# Designing a minibinder against an ArsR/SmtB transcription factor

The target is an ArsR/SmtB family transcription factor from Micrococcales, possibly a single domain of it. The site is a largely helical surface where two distant stretches of the chain meet, bordered by loops. Every structure and binding effect described here is computed, and none is measured.

Target sequence: MSAEELPIAQACIPTTVEAISIEAATEMSIVFKALTDPLRVRMLAAIASDSRGECCVCDLAELANVSQPTVSHHLRVLKDSGLVTSQRRATWVWYRLAPGREPTVSTLLTILNARPVPANARTSA

Starting binder, 67 residues: GLDEIYEAAAEALLSVEGMSPRVVRAFVRSQRRQAERAGSRSEAVRGLLRGMVEFLEAHARAERRRS

Folding the sequences together gives this model.
């Protein structure tokens, strides 16, 4: 099942506790810290709800009614937490949910009462 | 609502290496009391996230000393 069940572990007093490592818990805290700011929650929700799955800095600045440098700072925090990635395309930087983080982001936005309007609740375009 | 969120937080914390169930229950109880003063669910949840950050950081420090 997992590497923790190696024969050497069975030769000692077996303790089969599958736990999140201290390192993983530290990564969790970085994610939680990124979402203690309501603007970062709104930006994450906007990225998660975008029909293309990504947003540029200018769109997020308009949505949040703040300057582009402020948005860039918050996006850096979200990126450093591992929740989003960025890609430069021509003159624009685009942000999207990090691959594999979509369920985590969905759960976090739900508990923060920041769930985006489901795509099926608006006209597809 | 909030009850399910605190139960999910407890479950997540209990999954962490070296975590004591008694300590987690005390933490969650404290967070529920603080939520009574929040002006909104979003504010209460953000408060919980801040509390979890502090809790996890303290736990990590304690575990490093034991190793």

The binder meets the target through its first helix, the loop after it and its third helix. Each variant is made from the running best, initially the starting design, and compared with it. Substituted residues always belong to the binder, and the residues they touch belong to the target.

## Glu17→Ser/Arg46→Ala

Loop residue Glu17 touches target Ile22 and shares a backbone hydrogen bond with Ile20. Arg46, in helix 3, rests on Thr36 and Pro38. If we shorten both, do we lose predicted affinity?

Prediction: Yes, it falls sharply, and no reliable complex emerges. Serine could keep the backbone bond, so lost side-chain contact is a likelier cause.

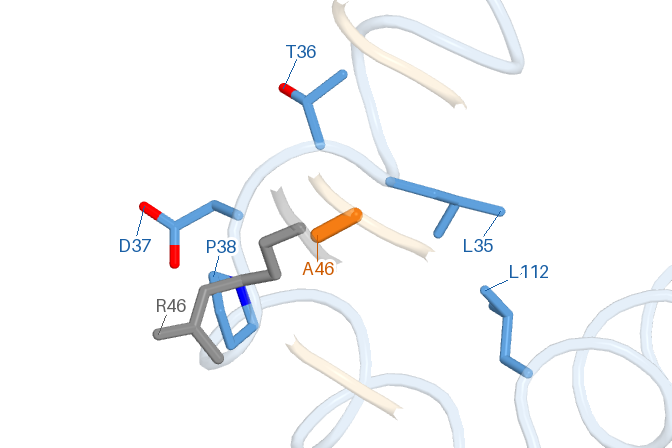
Arg46→Ala near target Thr36 and Pro38, with the old side chain gray, the new one orange and target residues blue. Only one of the repeated predictions is pictured each time, with dashes for its possible hydrogen bonds; the text goes by what most predictions agree on, which may be fewer bonds.

## Glu17→Met/Arg41→Ile/Arg46→Trp/Val53→His

Besides Glu17 and Arg46, this changes helix 3's Arg41, against target Asn113, and Val53, against Ser29, Phe32 and Lys33. Should we expect the binder to improve?

Prediction: No, expect a steep decline, with the binder's position uncertain. Rigid tryptophan and histidine rings may fit poorly between helices.

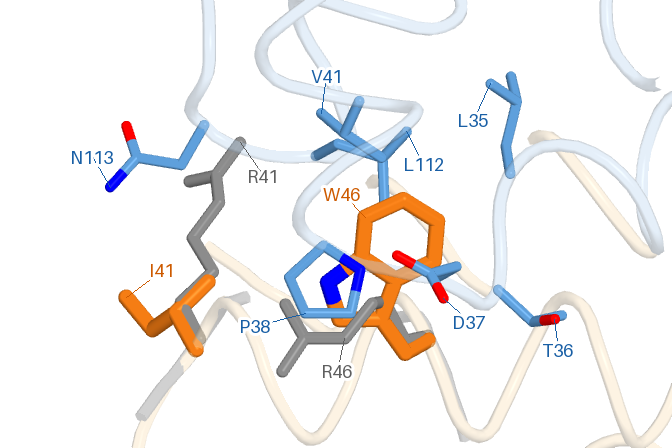
Arg46→Trp and Arg41→Ile near target Thr36, Pro38 and Asn113, overlaid on the earlier pose.

## Ile5→Val/Val16→Leu

Ile5, in helix 1, touches target Ile111, and loop residue Val16 touches Ala25. What's the binding outcome of these conservative substitutions?

Prediction: A large reduction, leaving no dependable pose. Both side chains stay hydrophobic, and the contacts don't explain so great a loss.

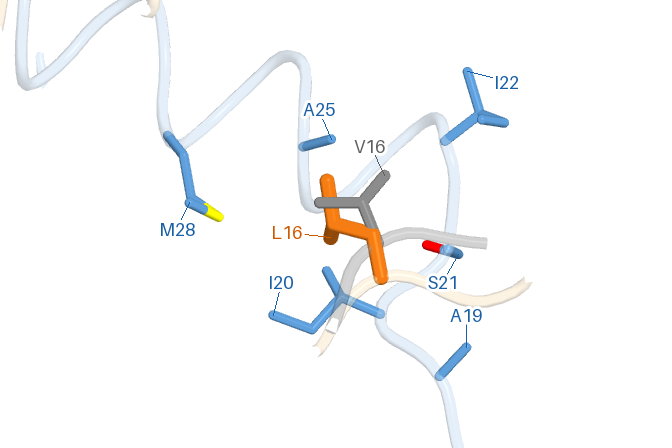
Val16→Leu near target Ile22 and Ala25, overlaid on the earlier pose.

## Ala60→Leu/Glu63→Val

Late in helix 3, Ala60 grazes target Ile22 and Thr26, while Glu63 leans on Ile22. Any binding benefit from these greasier side chains?

Prediction: None. They are a serious liability, and the docking becomes uncertain. Leucine may crowd the contact, or valine, a poorer helix former, may loosen the helix end.

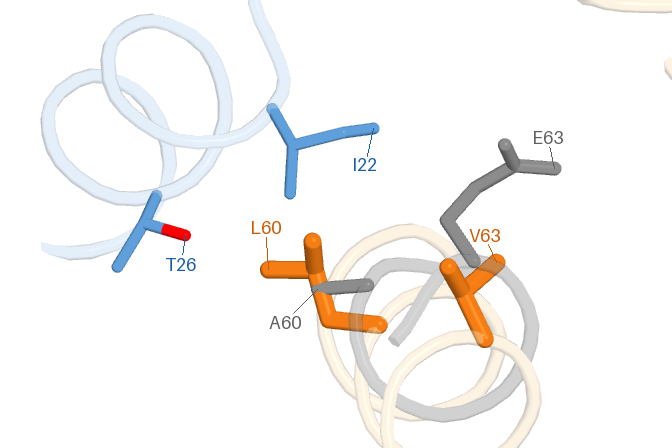
Ala60→Leu and Glu63→Val near target Ile22 and Thr26, overlaid on the earlier pose.

## Leu49→Ala/Val53→Pro/Ala60→Ile/Glu63→Asp

These run along helix 3: Leu49 meets target Phe32 and Leu112, Val53 also meets Phe32, and positions 60 and 63 face Ile22. Does this variant hold on as well as before?

Prediction: No, it holds far less well and has no settled position. Proline probably disrupts the helix, while alanine gives up Leu49's hydrophobic bulk.

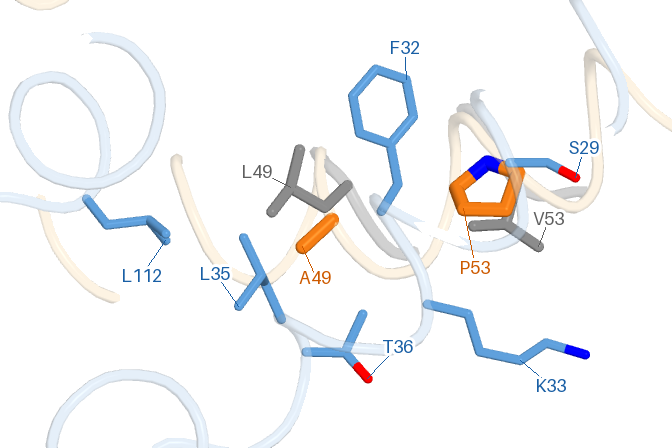
Val53→Pro and Leu49→Ala near target Phe32 and Leu112, overlaid on the earlier pose.

## Val16→Ser/Arg50→Ile/Leu56→Gln/Glu63→Ala

Val16 touches target Ala25, while helix 3's Arg50, Leu56 and Glu63 touch Thr36, Ser29 and Ile22 respectively. If we replace them, do we lose predicted affinity?

Prediction: Yes, a great deal, and the pose is unresolved. Burying polar serine and glutamine in place of hydrocarbon may be costly.

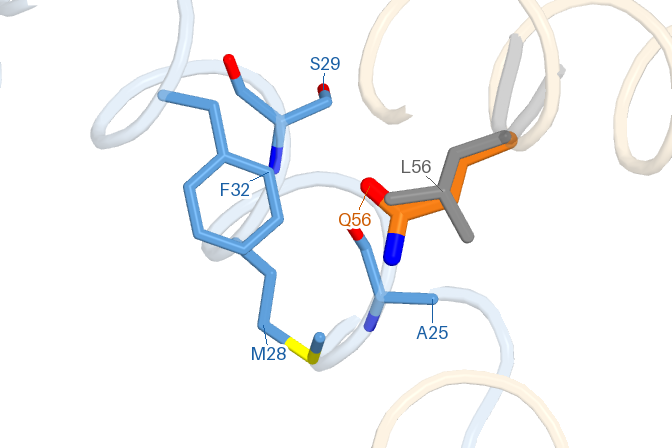
Leu56→Gln near target Met28, Ser29 and Phe32, overlaid on the earlier pose.

## Glu17→Leu/Arg41→Thr/Val45→Phe/Glu57→Gln

Glu17 and Arg41 touch target Ile22 and Asn113. In helix 3, Val45 sits against Ile111 and Leu112, and Glu57 forms a salt bridge with Lys33. Should we expect improvement?

Prediction: No, expect a major decline without a trustworthy complex. Neutral glutamine cannot form the salt bridge, and phenylalanine may overfill valine's place.

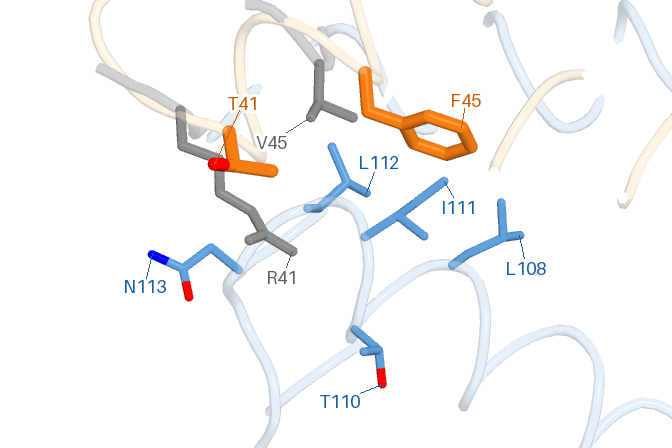
Val45→Phe and Arg41→Thr near target Ile111, Leu112 and Asn113, overlaid on the earlier pose.

## Ser15→Gly/Arg46→Ile/Arg50→Leu/Val53→Gln

Ser15, ending helix 1, touches target Ile20 and bonds to its backbone. Both arginines touch Thr36, and Val53 lies against Phe32. What's the binding outcome?

Prediction: A severe reduction, with no clear placement. Glycine may loosen the helix end, and glutamine may be too long for position 53.

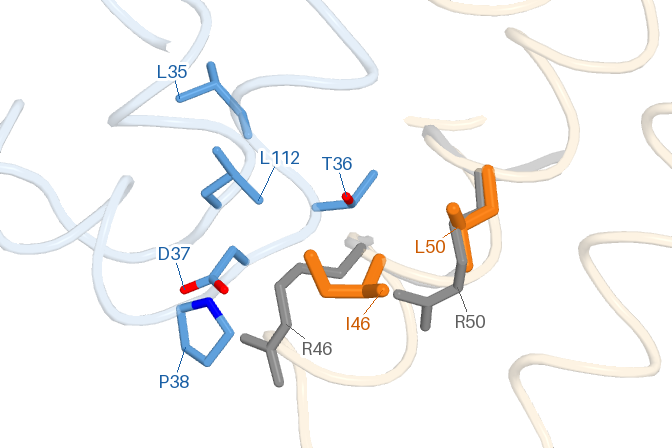
Arg46→Ile and Arg50→Leu near target Thr36 and Pro38, overlaid on the earlier pose.

## Ala12→Ile/Val16→Tyr/Glu17→Ile/Val53→Glu

Ala12, in helix 1, brushes target Ile20. Val16 and Glu17 touch Ala25 and Ile22, and Val53 touches Phe32 and Lys33. Any binding benefit here?

Prediction: None. The combination is a heavy liability and gives no credible pose. Glutamate might pair with Lys33, but it also brings charge beside nonpolar Phe32, and tyrosine may crowd the loop.

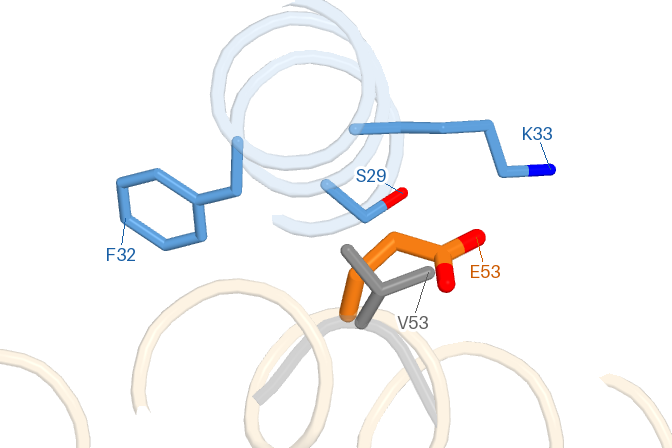
Val53→Glu near target Ser29, Phe32 and Lys33, overlaid on the earlier pose.

## Ile5→Ala/Glu17→Asp/Arg46→Tyr/Glu57→Gln

The original residues meet target Ile111, Ile22, Thr36 with Pro38, and Lys33, in that order. Does this variant grip the target as well as before?

Prediction: No, much less well, and its position is in doubt. Losing both the salt bridge and Arg46's flexible reach could contribute.

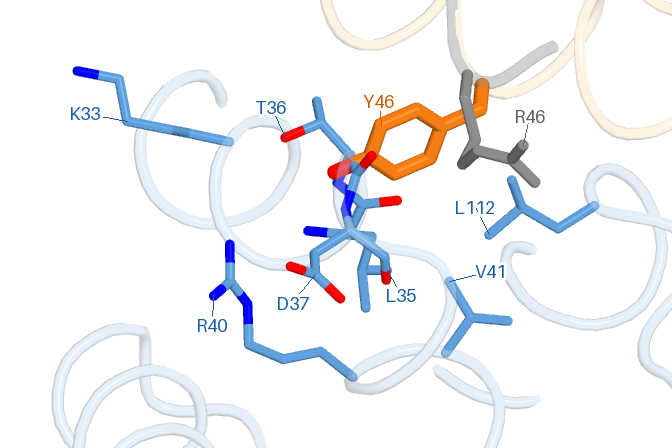
Arg46→Tyr near target Thr36, Asp37 and Arg40, overlaid on the earlier pose.

## Val16→Ile/Val45→Phe

Val16 rests on target Ala25, and Val45 on Ile111 and Leu112. If we enlarge both, do we lose predicted affinity?

Prediction: Yes, it drops steeply, and no convincing complex remains. One or both positions may lack room, which fits the earlier enlargements at each.

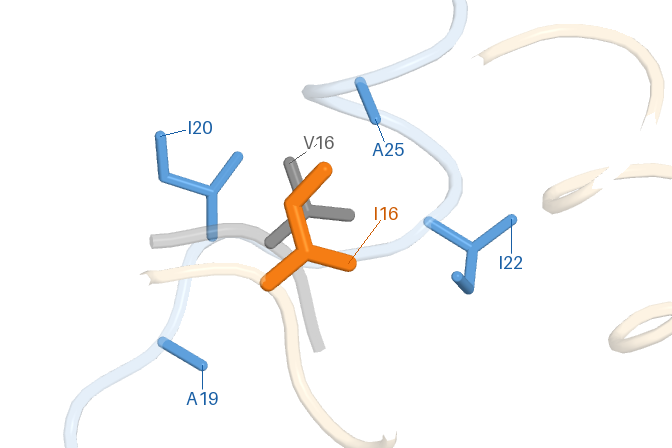
Val16→Ile near target Ile22 and Ala25, overlaid on the earlier pose.

## Arg41→Tyr/Val53→Leu/Glu57→Met/Glu63→Asp

Along helix 3, Arg41 touches target Asn113, Val53 touches Phe32, Glu57 pairs with Lys33, and Glu63 touches Ile22. Should we expect the binder to improve?

Prediction: No, expect a sharp decline and an ill-defined pose. Methionine removes the charge pair, and leucine may be too bulky at 53.

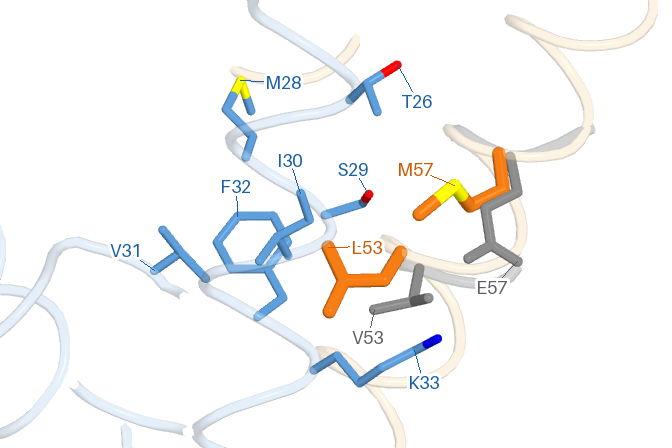
Val53→Leu and Glu57→Met near target Ser29, Phe32 and Lys33, overlaid on the earlier pose.

## Glu17→Asp/Arg46→Lys/Leu49→Phe/Leu56→Lys

Glu17 touches target Ile22, Arg46 touches Thr36 and Pro38, Leu49 meets Phe32 and Leu112, and Leu56 lies against Ser29. What's the binding outcome?

Prediction: A large reduction, with no reliable docking. Lysine at 56 may bury a charge, though four simultaneous substitutions leave the cause open.

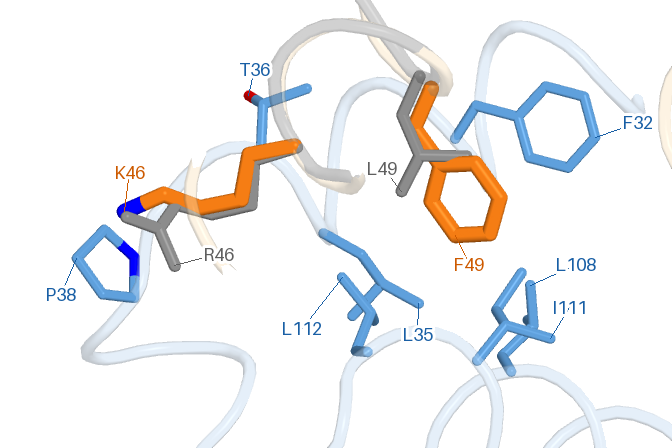
Leu49→Phe and Arg46→Lys near target Phe32, Thr36 and Leu112, overlaid on the earlier pose.

## Ile5→Arg/Arg41→Thr/Leu49→Tyr/Glu57→Gln

Ile5 touches target Ile111, Arg41 touches Asn113, Leu49 meets Phe32 and Leu112, and Glu57 pairs with Lys33. Any binding benefit from replacing them?

Prediction: None. This is a major liability, and the binder cannot be placed with confidence. Tyrosine's hydroxyl may lack a partner in hydrophobic surroundings, and the salt bridge is again removed.

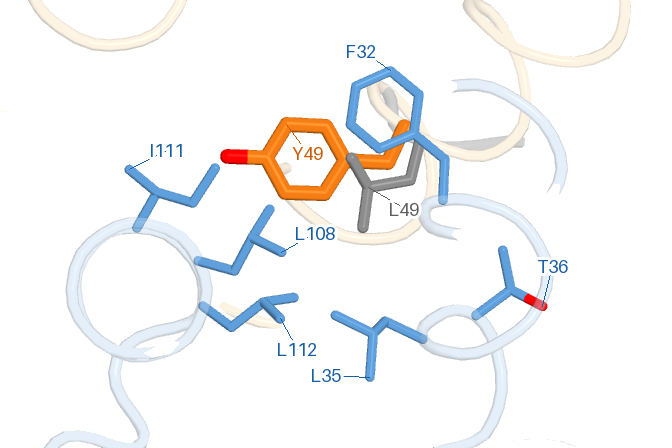
Leu49→Tyr near target Phe32, Leu35 and Leu112, overlaid on the earlier pose.

## Arg41→Ile/Arg46→Val/Ala60→Gly/Glu63→Lys

Arg41 touches target Asn113, Arg46 touches Thr36 and Pro38, and Ala60 and Glu63 face Ile22. Does this variant stay on the target as well as before?

Prediction: No, it holds far less well, with no stable placement. Isoleucine and valine lack arginine's reach, and glycine may weaken helix 3.

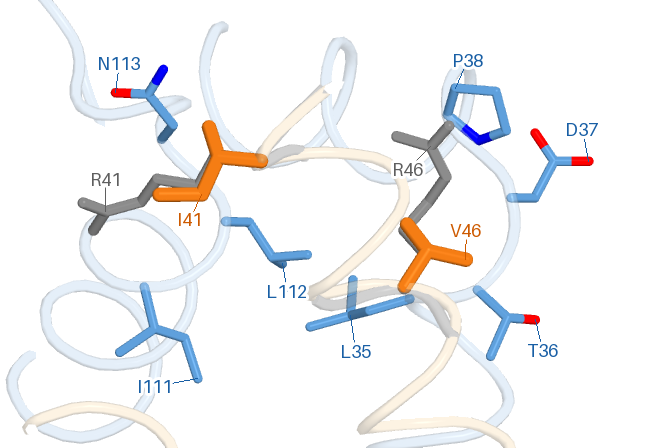
Arg41→Ile and Arg46→Val near target Thr36, Pro38 and Asn113, overlaid on the earlier pose.

## Ala12→Leu/Val53→Ala

Ala12 only skims target Ile20, while Val53 touches Ser29, Phe32 and Lys33. If we enlarge one and shrink the other, do we lose predicted affinity?

Prediction: No, we gain a great deal. This becomes the running best, and both substitutions carry forward.

The binder shifts, bringing Leu12 against target Phe32, Thr107 and Leu108. Ala53 keeps Ser29 and Lys33 but leaves Phe32. Binder Ala8, Leu13 and Val16 gain contact with target Ile111, Phe32 and Ala24 respectively. Binder Ser15 loses target Ile20, and Glu17 loses its backbone bond to it.

Leucine probably anchors helix 1 in the hydrophobic patch, while alanine may let helix 3 settle closer. Neither is tried alone, so they share the credit. The earlier Ala12→Ile came with three other substitutions and is no fair comparison.

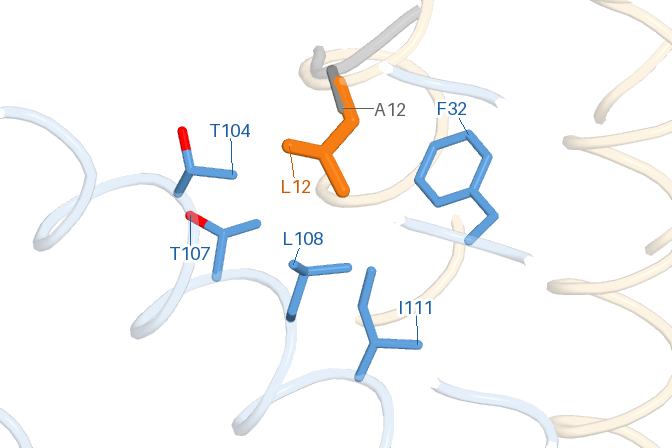
Ala12→Leu near target Phe32, Thr107 and Leu108, with the old binder overlaid on the new pose.

## Val16→Ala/Phe55→Tyr

Val16 now touches target Ala24 and Ala25. Phe55, in helix 3, has no consistent target contact. Should we expect these substitutions to improve the binder?

Prediction: No, expect a steep decline and an uncertain pose. Every variant replacing Val16, whether with something larger or smaller, fares badly, suggesting a close fit. Tyrosine could also disturb the binder's own fold.

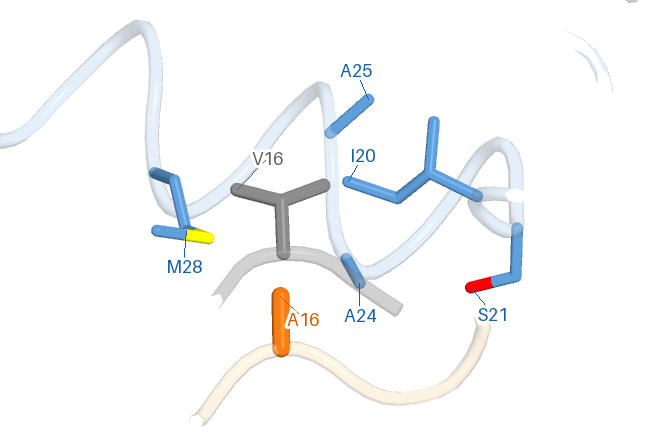
Val16→Ala near target Ala24, Ala25 and Met28.

## Ile5→Ser/Ala8→Thr/Leu49→Phe/Arg50→Lys

In helix 1, Ile5 and Ala8 both touch target Ile111. Leu49 now meets Phe32, Leu35 and Leu112, while Arg50 just grazes Thr36. What's the binding outcome?

Prediction: An improvement. This becomes the running best, with all four substitutions kept.

Ser5 stays against target Ile111 and hydrogen-bonds to its backbone. Thr8 also touches Ile111, and Lys50 still only grazes Thr36. Phe49 keeps leucine's partners and adds Leu108 and Ile111, while binder Leu12 trades Leu108 for Ile111.

The ring plausibly fills the hydrophobic patch better, and serine offers a hydroxyl that isoleucine lacks, but neither effect is isolated. Leu49→Phe also appeared in a much poorer variant, so its value may depend on the shifted pose or the accompanying substitutions.

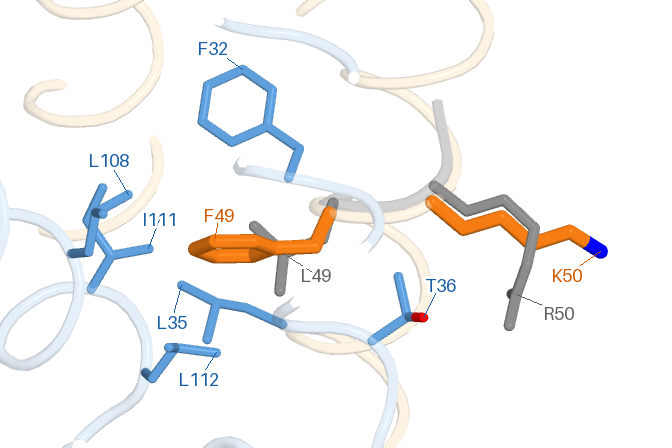
Leu49→Phe and Arg50→Lys near target Phe32, Thr36, Leu108 and Leu112.

## The overall best design

The best design carries Ile5→Ser/Ala8→Thr/Ala12→Leu/Leu49→Phe/Arg50→Lys/Val53→Ala. It is predicted to bind far better than the start, with a confidently modelled interface.

Final sequence: GLDESYETAAELLLSVEGMSPRVVRAFVRSQRRQAERAGSRSEAVRGLFKGMAEFLEAHARAERRRS

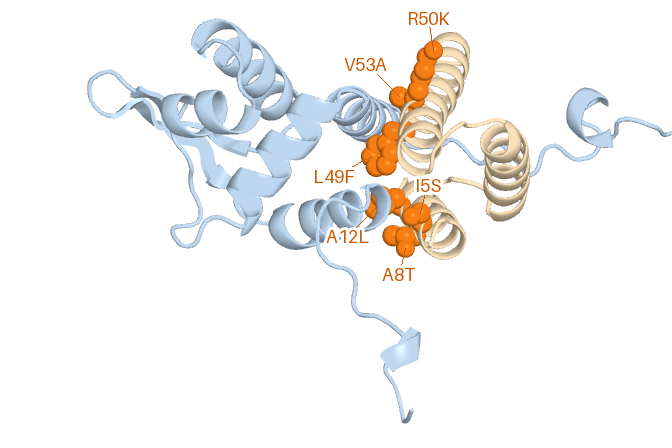
The final complex, with the target pale blue, the binder pale orange and side chains that differ from the start as orange spheres.

## What this target wants from a binder

The predictions favor covering the hydrophobic patch of target Phe32, Leu35, Leu108, Ile111 and Leu112. Binder Leu12 and Phe49 supply the bulk, supported by Val45 and Met52, while Leu56 extends the contact to target Ala25 and Met28.

Small residues are favored alongside: binder Ala53 against the target helix bearing Ser29 and Lys33, Val16 against target Ala25 and Met28, and Ser5 and Thr8 beside target Ile111. At the edges, the best design keeps Glu57 paired with target Lys33, Arg46 against Pro38, and Glu63 near Ile20 and Ile22.

The predictions argue against proline or larger side chains at binder position 53, phenylalanine at 45, polar residues at 56, and replacing Val16, Arg46 or Glu57. Because every variant combines substitutions, these cautions are inferences about each position.